# Mutations in an antibody Fv against a bAvd-like protein

Our target is a bacterial bAvd-like domain-containing protein.

Target sequence: MLIVKKAYDFSKWLLLHTGKFPKSYRFSIAVRIENSILEFTELVAVANMRNVKRPLLEQADEVLTRLRILVRLSFDMKFISLNSYEFGSSQISELGKMLGGWIKKA

Starting Fv, with VH and VL each numbered sequentially: VH: QVQLVQSGAEVKKPGASVKVSCKASGYNFISDTIHWVRQAPGQGLEWIGYIEPVIGVTYYNQKFKNRVTMTRDTSTSTAYMELSRLRSEDTAVYYCARLEVPPGGVYDFMGIWGQGTTLTVSS VL: DIQMTQSPSSLSASVGDRVTITCKASQSVYYNSINYLNWYQQKPGKAPKLLIYAASNLQSGVPSRFSGSGSGTDFTLTISPVQAEDFATYYCQQNLKKNYTFGAGTKLELK

This is the structural model for those sequences.
């Protein structure tokens, strides 16, 4: 399923970038970002297997909103560059469009 | 030692395609975006686009969007740029460059460049 | 696209001179406290070499006789004093908005 593949691929990119965060933020901001994209990936993967999907998809949407906030915070705190923020933001937006379309059909 | 080594010079006829390679060494290839820039003889620098090597997502200068394809092979640490439907004005030196971030900073720039690949397009 | 206009297109100088090269962007390259403006040096047959990033920051290994200044749309590269190895072409480049764009270049020649 395309949304699961895109989430998985984006998680690889995120892990690489959060690994460069200052050590003092490793167990706060970096871990939260990493857990958010993994949680999102799990929720959409499980939703693909269920007859009743909407509760999982709505939870995934909430997780994606948290991820968007944390990525913006990382940019504001100067942990990631403008180029990395723009890329990350664009990937989150693509996931959001896919998820929104799925929720409308569920 | 960080370096980018590009494929050799190419001579092509109008209408053909060319594929230039850029092999990275001395760093983790997937950690940084690869940009492509060209320079026609006696002219300035023109940005072509980039590839993000983890996912393979590309962004192309709109001037080239329908003629350029950038790819990478993470197993060989090599980026590629293919330019199709060649014209005489595509005659240029083509550079790859690694996007870098200075120590302690969050500003990126093209800091490590390949040696360039000369493309000649002539009848 | 943000157009980058360099001035002059060429200039002649002697070793020891102070030279100034200007770069004007068609719209501001200042965003979130950073000027997204770089300066490159290119010698014949060689790849460009980064000198200055973010308008005024000297790249590692670049001599302190190179300096950058300016903000928003108007930027300046200063070389003082010019050395024999500085005769080259200089390019400004913005990296705020894609497509990234370069100035047309300024050739610094030995008088």
């Amino acid at each position: 399923m395309l949304i699961v593949k895109k989430a998985y691929d984006f998680s690889k990119w995120l892990l690489l970038h959060t690994g460069k965060f200052p050590k003092s933020y490793r167990f706060s901001i970096a871990v939260r970002i990493e857990n958010s994209i993994l949680e999102f990936t799990e929720l959409v993967a499980v939703a693909n297997m269920r007859n009743v999907k909407r509760p999982l998809l709505e939870q995934a949407d909430e997780v994606l909103t948290r991820l968007r906030i944390l990525v913006r915070l990382s940019f504001d705190m100067k942990f990631i560059s403008l180029n990395s923020y723009e890329f990350g933001s664009s990937q989150i937006s693509e996931l959001g469009k896919m998820l929104g379309g799925w929720i409308k059909k569920a | 030692q960080v370096q980018l080594v590009q494929s050799g010079a190419e001579v092509k006829k109008p209408g053909a395609s060319v594929k230039v390679s850029c092999k990275a060494s001395g760093y983790n290839f997937i950690s940084d975006t690869i940009h492509w820039v060209r320079q026609a003889p006696g002219q300035g620098l023109e940005w072509i686009g980039y590839i993000e090597p983890v996912i393979g997502v590309t962004y192309y200068n709109q001037k080239f969007k329908n003629r350029v394809t950038m790819t990478r092979d993470t197993s060989t640490s090599t980026a590629y740029m293919e330019l199709s439907r060649l014209r005489s004005e595509d005659t240029a030196v083509y550079y790859c460059a690694r996007l870098e971030v200075p120590p302690g900073g969050v500003y990126d720039f093209m800091g490590i460049w390949g040696q360039g690949t000369t493309l000649t397009v002539s009848s | 696209d943000i157009q980058m206009t360099q001035s002059p297109s060429s200039l002649s100088a002697s070793v020891g001179d102070r030279v100034t090269i200007t770069c004007k962007a068609s719209q501001s390259v200042y965003y979130n406290s950073i000027n997204y403006l770089n300066w490159y040096q290119q010698k014949p047959g060689k790849a460009p070499k980064l000198l200055i990033y973010a308008a005024s920051n000297l790249q590692s290994g670049v001599p302190s006789r190179f300096s950058g200044s300016g903000s928003g749309t108007d930027f300046t590269l200063t070389i003082s004093p010019v050395q024999a190895e500085d005769f080259a072409t200089y390019y400004c480049q913005q990296n705020l908005k894609k497509n990234y764009t370069f100035g047309a270049g300024t050739k610094l020649e030995l008088k």

Every structure and outcome you will meet here is computed rather than measured.

## The contacts around target Leu82 and Asn83

Let's begin with VL p.Tyr31Arg. In the starting design, our reference until something beats it, this CDR-L1 tyrosine rests against target Phe75 and Leu82. With the mutation installed, the Fv is predicted to be an equivalent binder, so we keep the reference. The arginine holds on to Leu82 but lets go of Phe75, whose backbone gains a hydrogen bond from VL Asn32. The loss and the gain may roughly cancel.

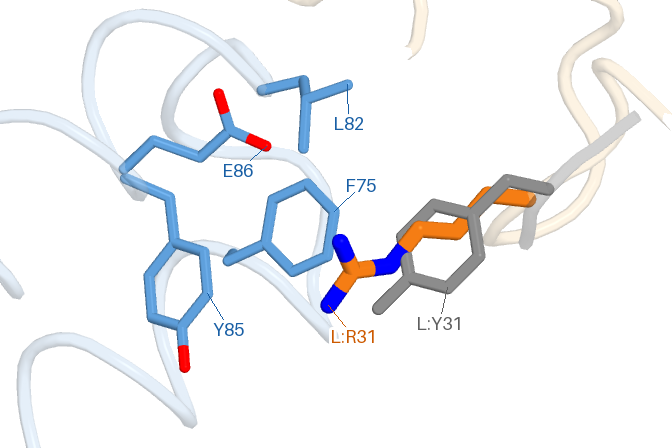
VL p.Tyr31Arg, with the old side chain in gray, the new one in orange, and target Phe75, Leu82, Tyr85 and Glu86 in blue. In every panel, a dashed line is a polar contact in that particular model; the discussion ignores those that don't recur across predictions.

Now take VH p.Asp108Gly, in CDR-H3. The aspartate hydrogen-bonds to target Ser81 and lies against target Asn83. As a result of this mutation, predicted affinity is lost, and the aspartate stays. Glycine only grazes Asn83, and the bond to Ser81 is gone. A carboxylate is a good partner for a serine hydroxyl, so its removal probably explains the loss, though glycine may also loosen the loop.

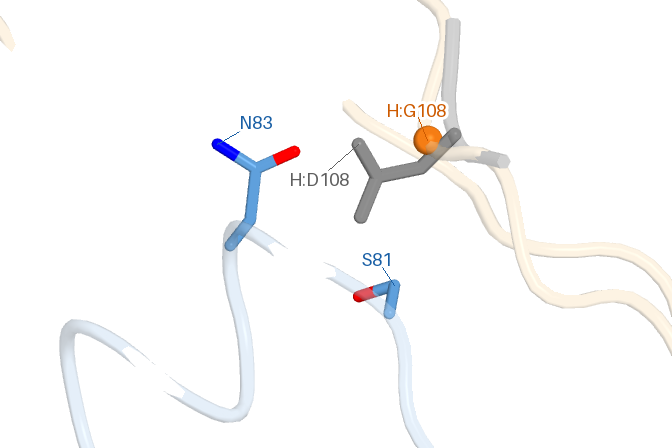
VH p.Asp108Gly beside target Ser81 and Asn83.

## CDR-H2 and the target's aromatic rings

In VH p.Glu52Ala, we change a glutamate that leans on Trp13 and Phe87, both in target helices. Predicted affinity for this variant goes down sharply, and we leave it behind. The alanine variant cannot be placed reliably on the target, so I have no new contacts to describe. Plausibly, a methyl group is too short to fill the space against those rings.

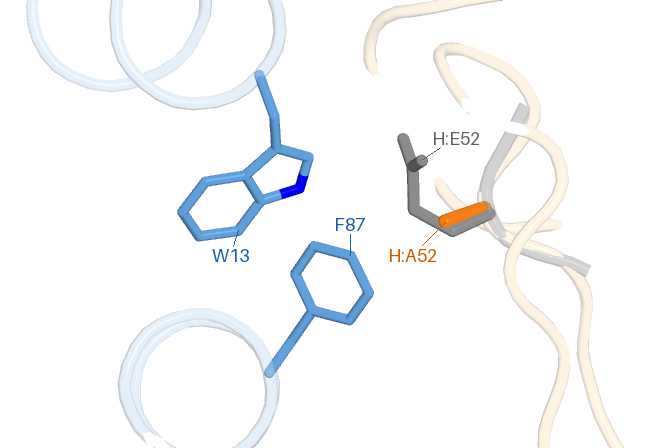
VH p.Glu52Ala beside target Trp13 and Phe87.

Further along is VH p.Thr58Pro, at a threonine with no consistent hold on the target. For the Fv carrying this mutation, the modelled association is favored over that of the reference, so this variant becomes our reference. The proline makes no lasting contact either, and VL Asn32 actually loses its packing against target Phe75. The contacts don't explain the gain. Proline restricts the backbone, so it might steady the neighboring VH Val57 against target Phe87.

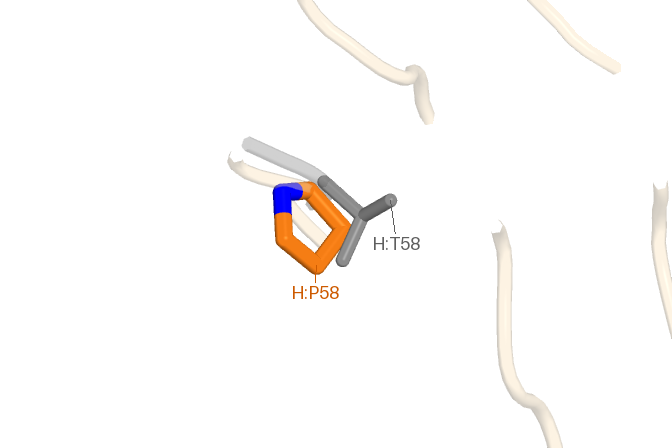
VH p.Thr58Pro, with no target residue near enough to be drawn.

## The VL side of the interface

On this background, we return to VL p.Tyr31Arg, where the tyrosine still touches target Phe75 and Leu82. The variant is set against the reference, and its computed binding is about the same, so it is not carried forward. This time the arginine keeps Phe75 and gives up Leu82. VL Asn32 again bonds to the Phe75 backbone, and VH Leu99 meets target Asn83. Apparently position 31 can spare either of its packing partners.

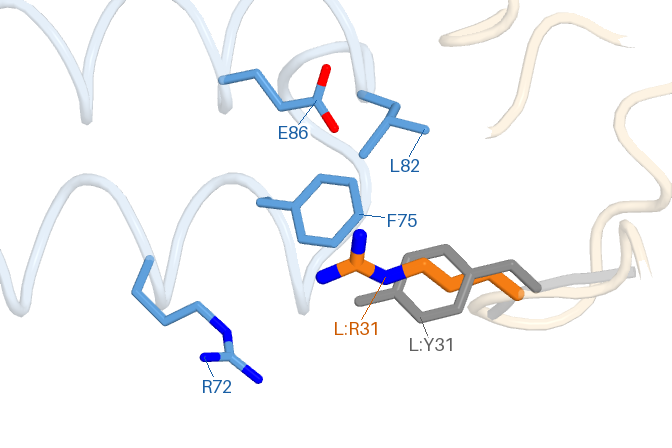
VL p.Tyr31Arg among target Arg72, Phe75, Leu82 and Glu86.

What about VL p.Lys98Glu? This CDR-L3 lysine forms a salt bridge with target Glu86 and a hydrogen bond with target Asn83. Here's the takeaway: predicted binding deteriorates badly, and we keep the lysine. Both interactions disappear, and the new carboxylate sits close to that of Glu86. Trading attraction for repulsion is the likely cause. Other contacts do appear, with VH Leu99 and VL Tyr100 reaching target Asn83 and VL Asn32 touching target Phe75, but they do not make up the difference.

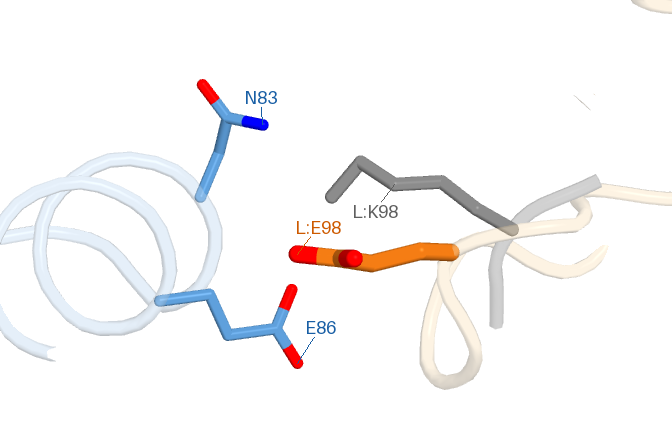
VL p.Lys98Glu beside target Asn83 and Glu86.

Next, VL p.Tyr31Leu puts a branched aliphatic side chain in place of the ring that meets target Phe75 and Leu82. With leucine installed, we expect an equivalent binder, and the reference stands. Leucine retains only Leu82, while VL Asn32 bonds to the Phe75 backbone and VH Leu99 settles against target Asn83. Since arginine and leucine both pass here, an aromatic ring seems optional.

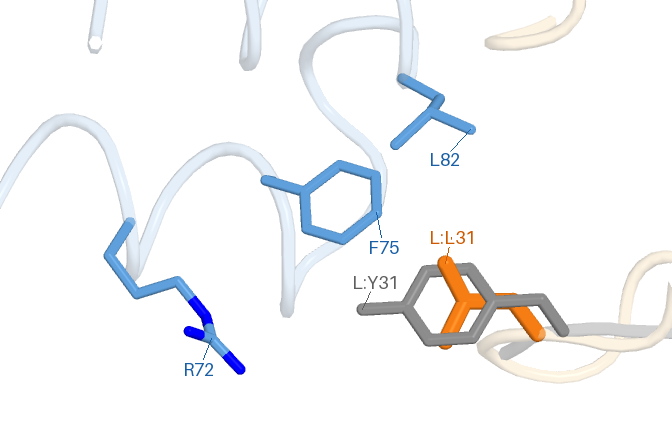
VL p.Tyr31Leu near target Arg72, Phe75 and Leu82.

VL p.Asn35Asp adds a negative charge to CDR-L1, at an asparagine with no regular partner on the target. As a result, computed affinity is neither gained nor lost, and we stay with asparagine. The aspartate finds no partner either. A side chain of nearly the same shape, away from the contact surface, presumably changes little that the target can feel.

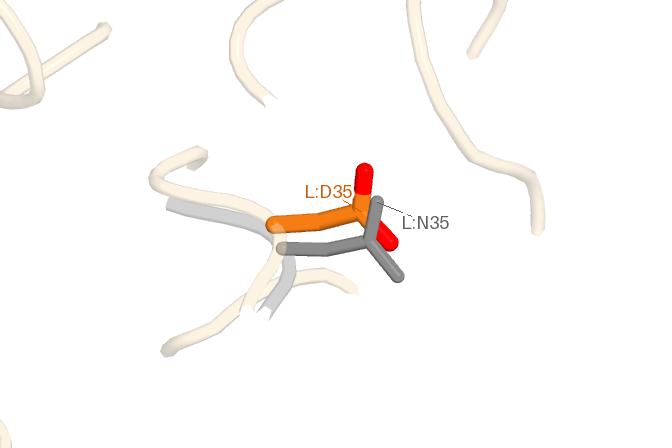
VL p.Asn35Asp, with no target residue within drawing distance.

Move one residue back, to VL p.Ile34Tyr. The isoleucine just brushes Lys78, in a target loop. Predicted affinity for this variant goes up, and it becomes the reference, with VH Pro58 retained. The tyrosine now packs against Lys78. Elsewhere, VH Leu99 contacts target Asn83 and VL Asn32 regains target Phe75. Why might this help? Tyrosine reaches farther than isoleucine, and its flat ring offers a good surface for the long hydrocarbon stem of a lysine.

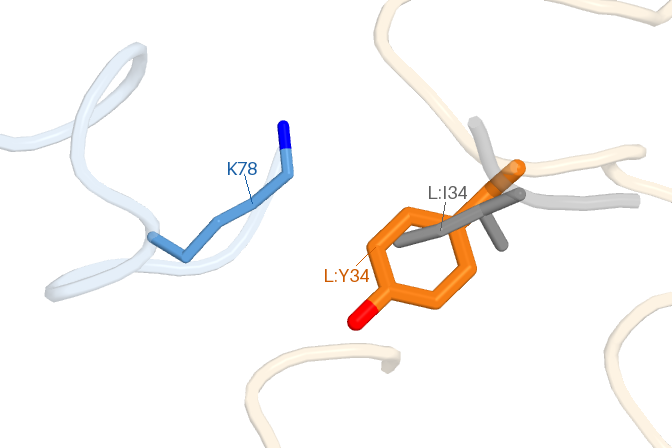
VL p.Ile34Tyr beside target Lys78.

Consider VL p.Asn32Gln. The asparagine lies against target Phe75 and uses its backbone to hydrogen-bond with target Lys78. For the Fv carrying glutamine, the modelled association is on par with the reference, which we keep. Glutamine preserves both interactions and adds a hydrogen bond to target Asp76. That bond may do little more than repay the cost of shedding water and ordering a longer side chain.

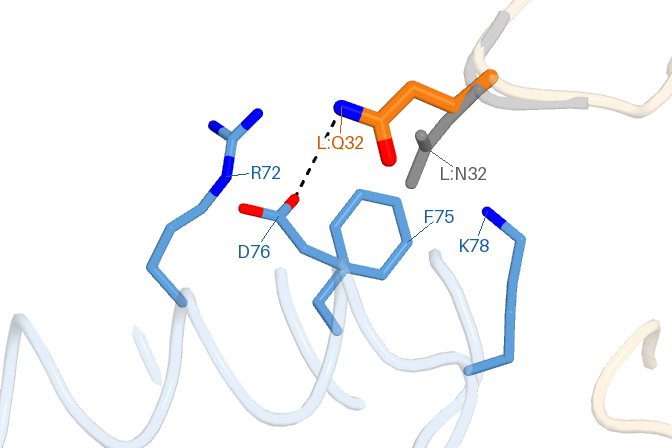
VL p.Asn32Gln among target Arg72, Phe75, Asp76 and Lys78.

VL p.Tyr36Gln replaces another ring that rests on target Leu82. We set the variant against the reference, find its predicted binding inferior, and put it aside. Glutamine scarcely reaches Leu82. New hydrogen bonds, from VH Asp108 to the backbone of target Asn83 and from VL Ser33 to target Lys78, fail to compensate. The likely lesson is that the leucine is better covered by a broad ring here than by a flexible, polar amide.

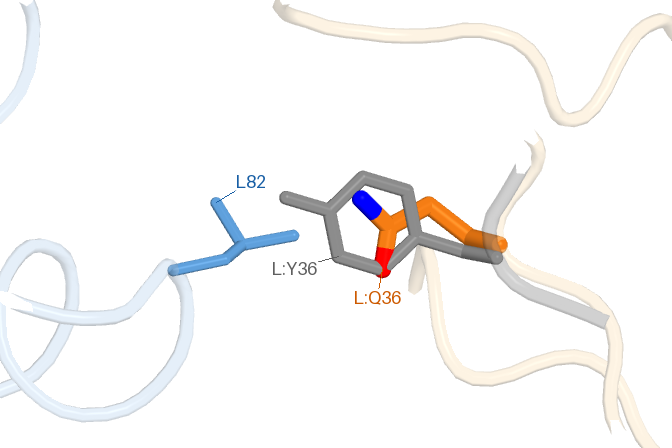
VL p.Tyr36Gln beside target Leu82.

## The target loop and its neighboring helices

Now we change both chains, with VH p.Val106Phe/VL p.Tyr31Val. The CDR-H3 valine nestles against the target loop of Lys78, Phe79, Ile80 and Ser81. The tyrosine touches target Phe75 and Leu82 and, in this reference, hydrogen-bonds to target Arg72. The takeaway for this pair is that modelled binding deteriorates, so neither mutation is kept.

VH Phe106 touches only Lys78, and VL Val31 only Phe75. VL Asn32 also loses its backbone bond to Lys78 while gaining a bond to the Phe75 backbone. Given how tolerant VL position 31 has been, I suspect phenylalanine is too bulky to fit against the loop. But neither mutation is tested alone, so we cannot assign the blame.

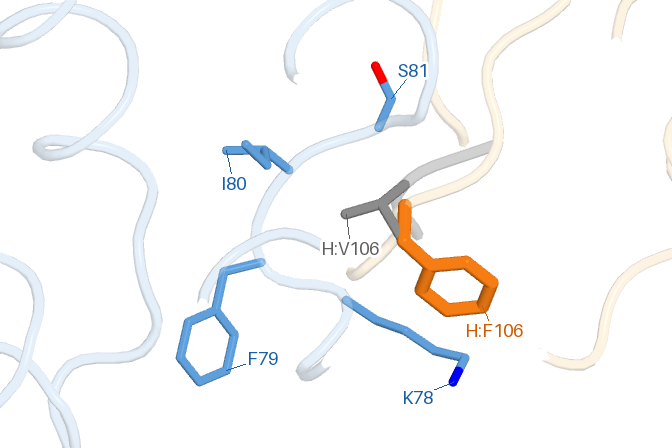
VH p.Val106Phe against target Lys78, Phe79, Ile80 and Ser81.

VH p.Glu52Arg takes us back to the glutamate against target Trp13 and Phe87. With arginine installed, the Fv is predicted to be a far inferior binder, and the glutamate stays. Arginine keeps Phe87 and bonds to the backbone of target Asn83, but it leaves Trp13. The surroundings shift too: VH Tyr50 engages Asn83, VH Leu99 loses it, and VH Val54 reaches target Leu16. Since a small neutral residue and a long positive one both fare poorly, the site probably depends on glutamate's particular size, its charge, or both.

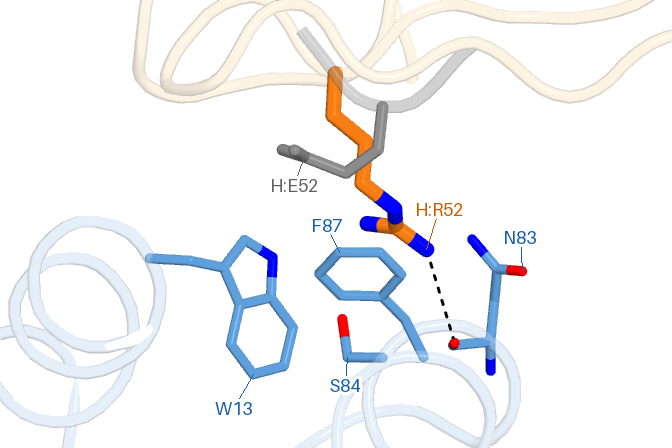
VH p.Glu52Arg among target Trp13, Asn83, Ser84 and Phe87.

Over in CDR-L3, we have VL p.Asn95Leu/p.Asn99Pro. VL Asn95 only skims target Leu82, and VL Asn99 has no stable contact with the target. As a result of the pair, predicted affinity is gained, and both mutations enter the reference. Neither new side chain touches the target any more than the old one does. Instead, hydrogen bonds appear from VH Thr33 to target Asn83, and from VH Asp108 to the target backbone at Leu82 and Asn83. The effect looks indirect, perhaps through a firmer CDR-L3 that helps seat VH, and we cannot say which mutation is responsible.

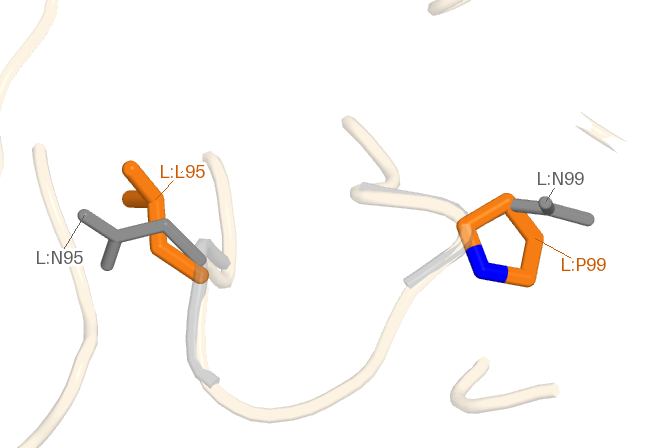
VL p.Asn95Leu/p.Asn99Pro, with no target residue close enough to appear.

VL p.Tyr31Ala trims to a methyl group the side chain that bonds to target Arg72 and lies against target Phe75 and Leu82. Predicted affinity for this variant stays about the same, and the reference is unchanged. Alanine has no persistent contact, and VL Asn32 loses a hydrogen bond that it makes to target Asp76 in this reference. Meanwhile, the backbone of VH Ser31 gains one to target Lys20. The contacts don't readily explain the tie, but it suggests that the tyrosine contributes less than its position implies.

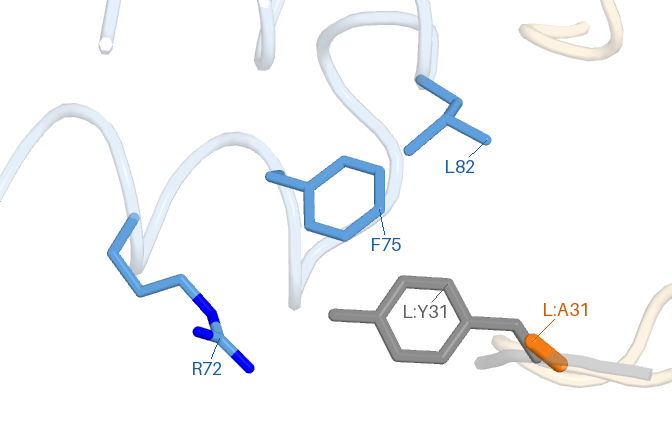
VL p.Tyr31Ala near target Arg72, Phe75 and Leu82.

## The interface as a whole

The best design combines VH p.Thr58Pro with VL p.Ile34Tyr/p.Asn95Leu/p.Asn99Pro. It is predicted to bind far better than the start, and its interface is modelled with confidence.

Its sequence: VH: QVQLVQSGAEVKKPGASVKVSCKASGYNFISDTIHWVRQAPGQGLEWIGYIEPVIGVPYYNQKFKNRVTMTRDTSTSTAYMELSRLRSEDTAVYYCARLEVPPGGVYDFMGIWGQGTTLTVSS VL: DIQMTQSPSSLSASVGDRVTITCKASQSVYYNSYNYLNWYQQKPGKAPKLLIYAASNLQSGVPSRFSGSGSGTDFTLTISPVQAEDFATYYCQQLLKKPYTFGAGTKLELK

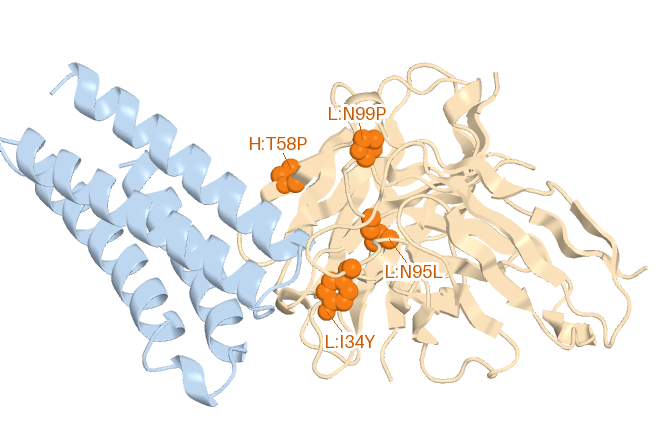
The whole final complex, with the target in pale blue, the Fv in pale orange, and side chains that differ from the start as orange spheres.

So what does this target want from a binder? On VH, the predictions favor glutamate at 52 against target Trp13 and Phe87, with the aliphatic VH Val54, Ile55 and Val57 alongside, though those are never varied. They favor aspartate at VH 108 to bond with target Ser81 and the nearby backbone. More tentatively, they favor a compact valine at VH 106 against the target loop.

On VL, they favor a positive lysine at 98 opposite target Glu86, and tyrosines at 34 and 36 to cover target Lys78 and Leu82. With little or no direct contact, VH Pro58 and the pair of VL Leu95 and Pro99 are also preferred, possibly because they shape the loops. You have latitude at VL 31, and for conservative changes at VL 32 and 35.

The predictions argue against putting a negative charge beside target Glu86, placing alanine or arginine at VH 52, stripping the side chain from VH 108, or trading the ring at VL 36 for an amide. And they give you no reason to trust a new hydrogen bond by itself, so always ask what is given up to make it.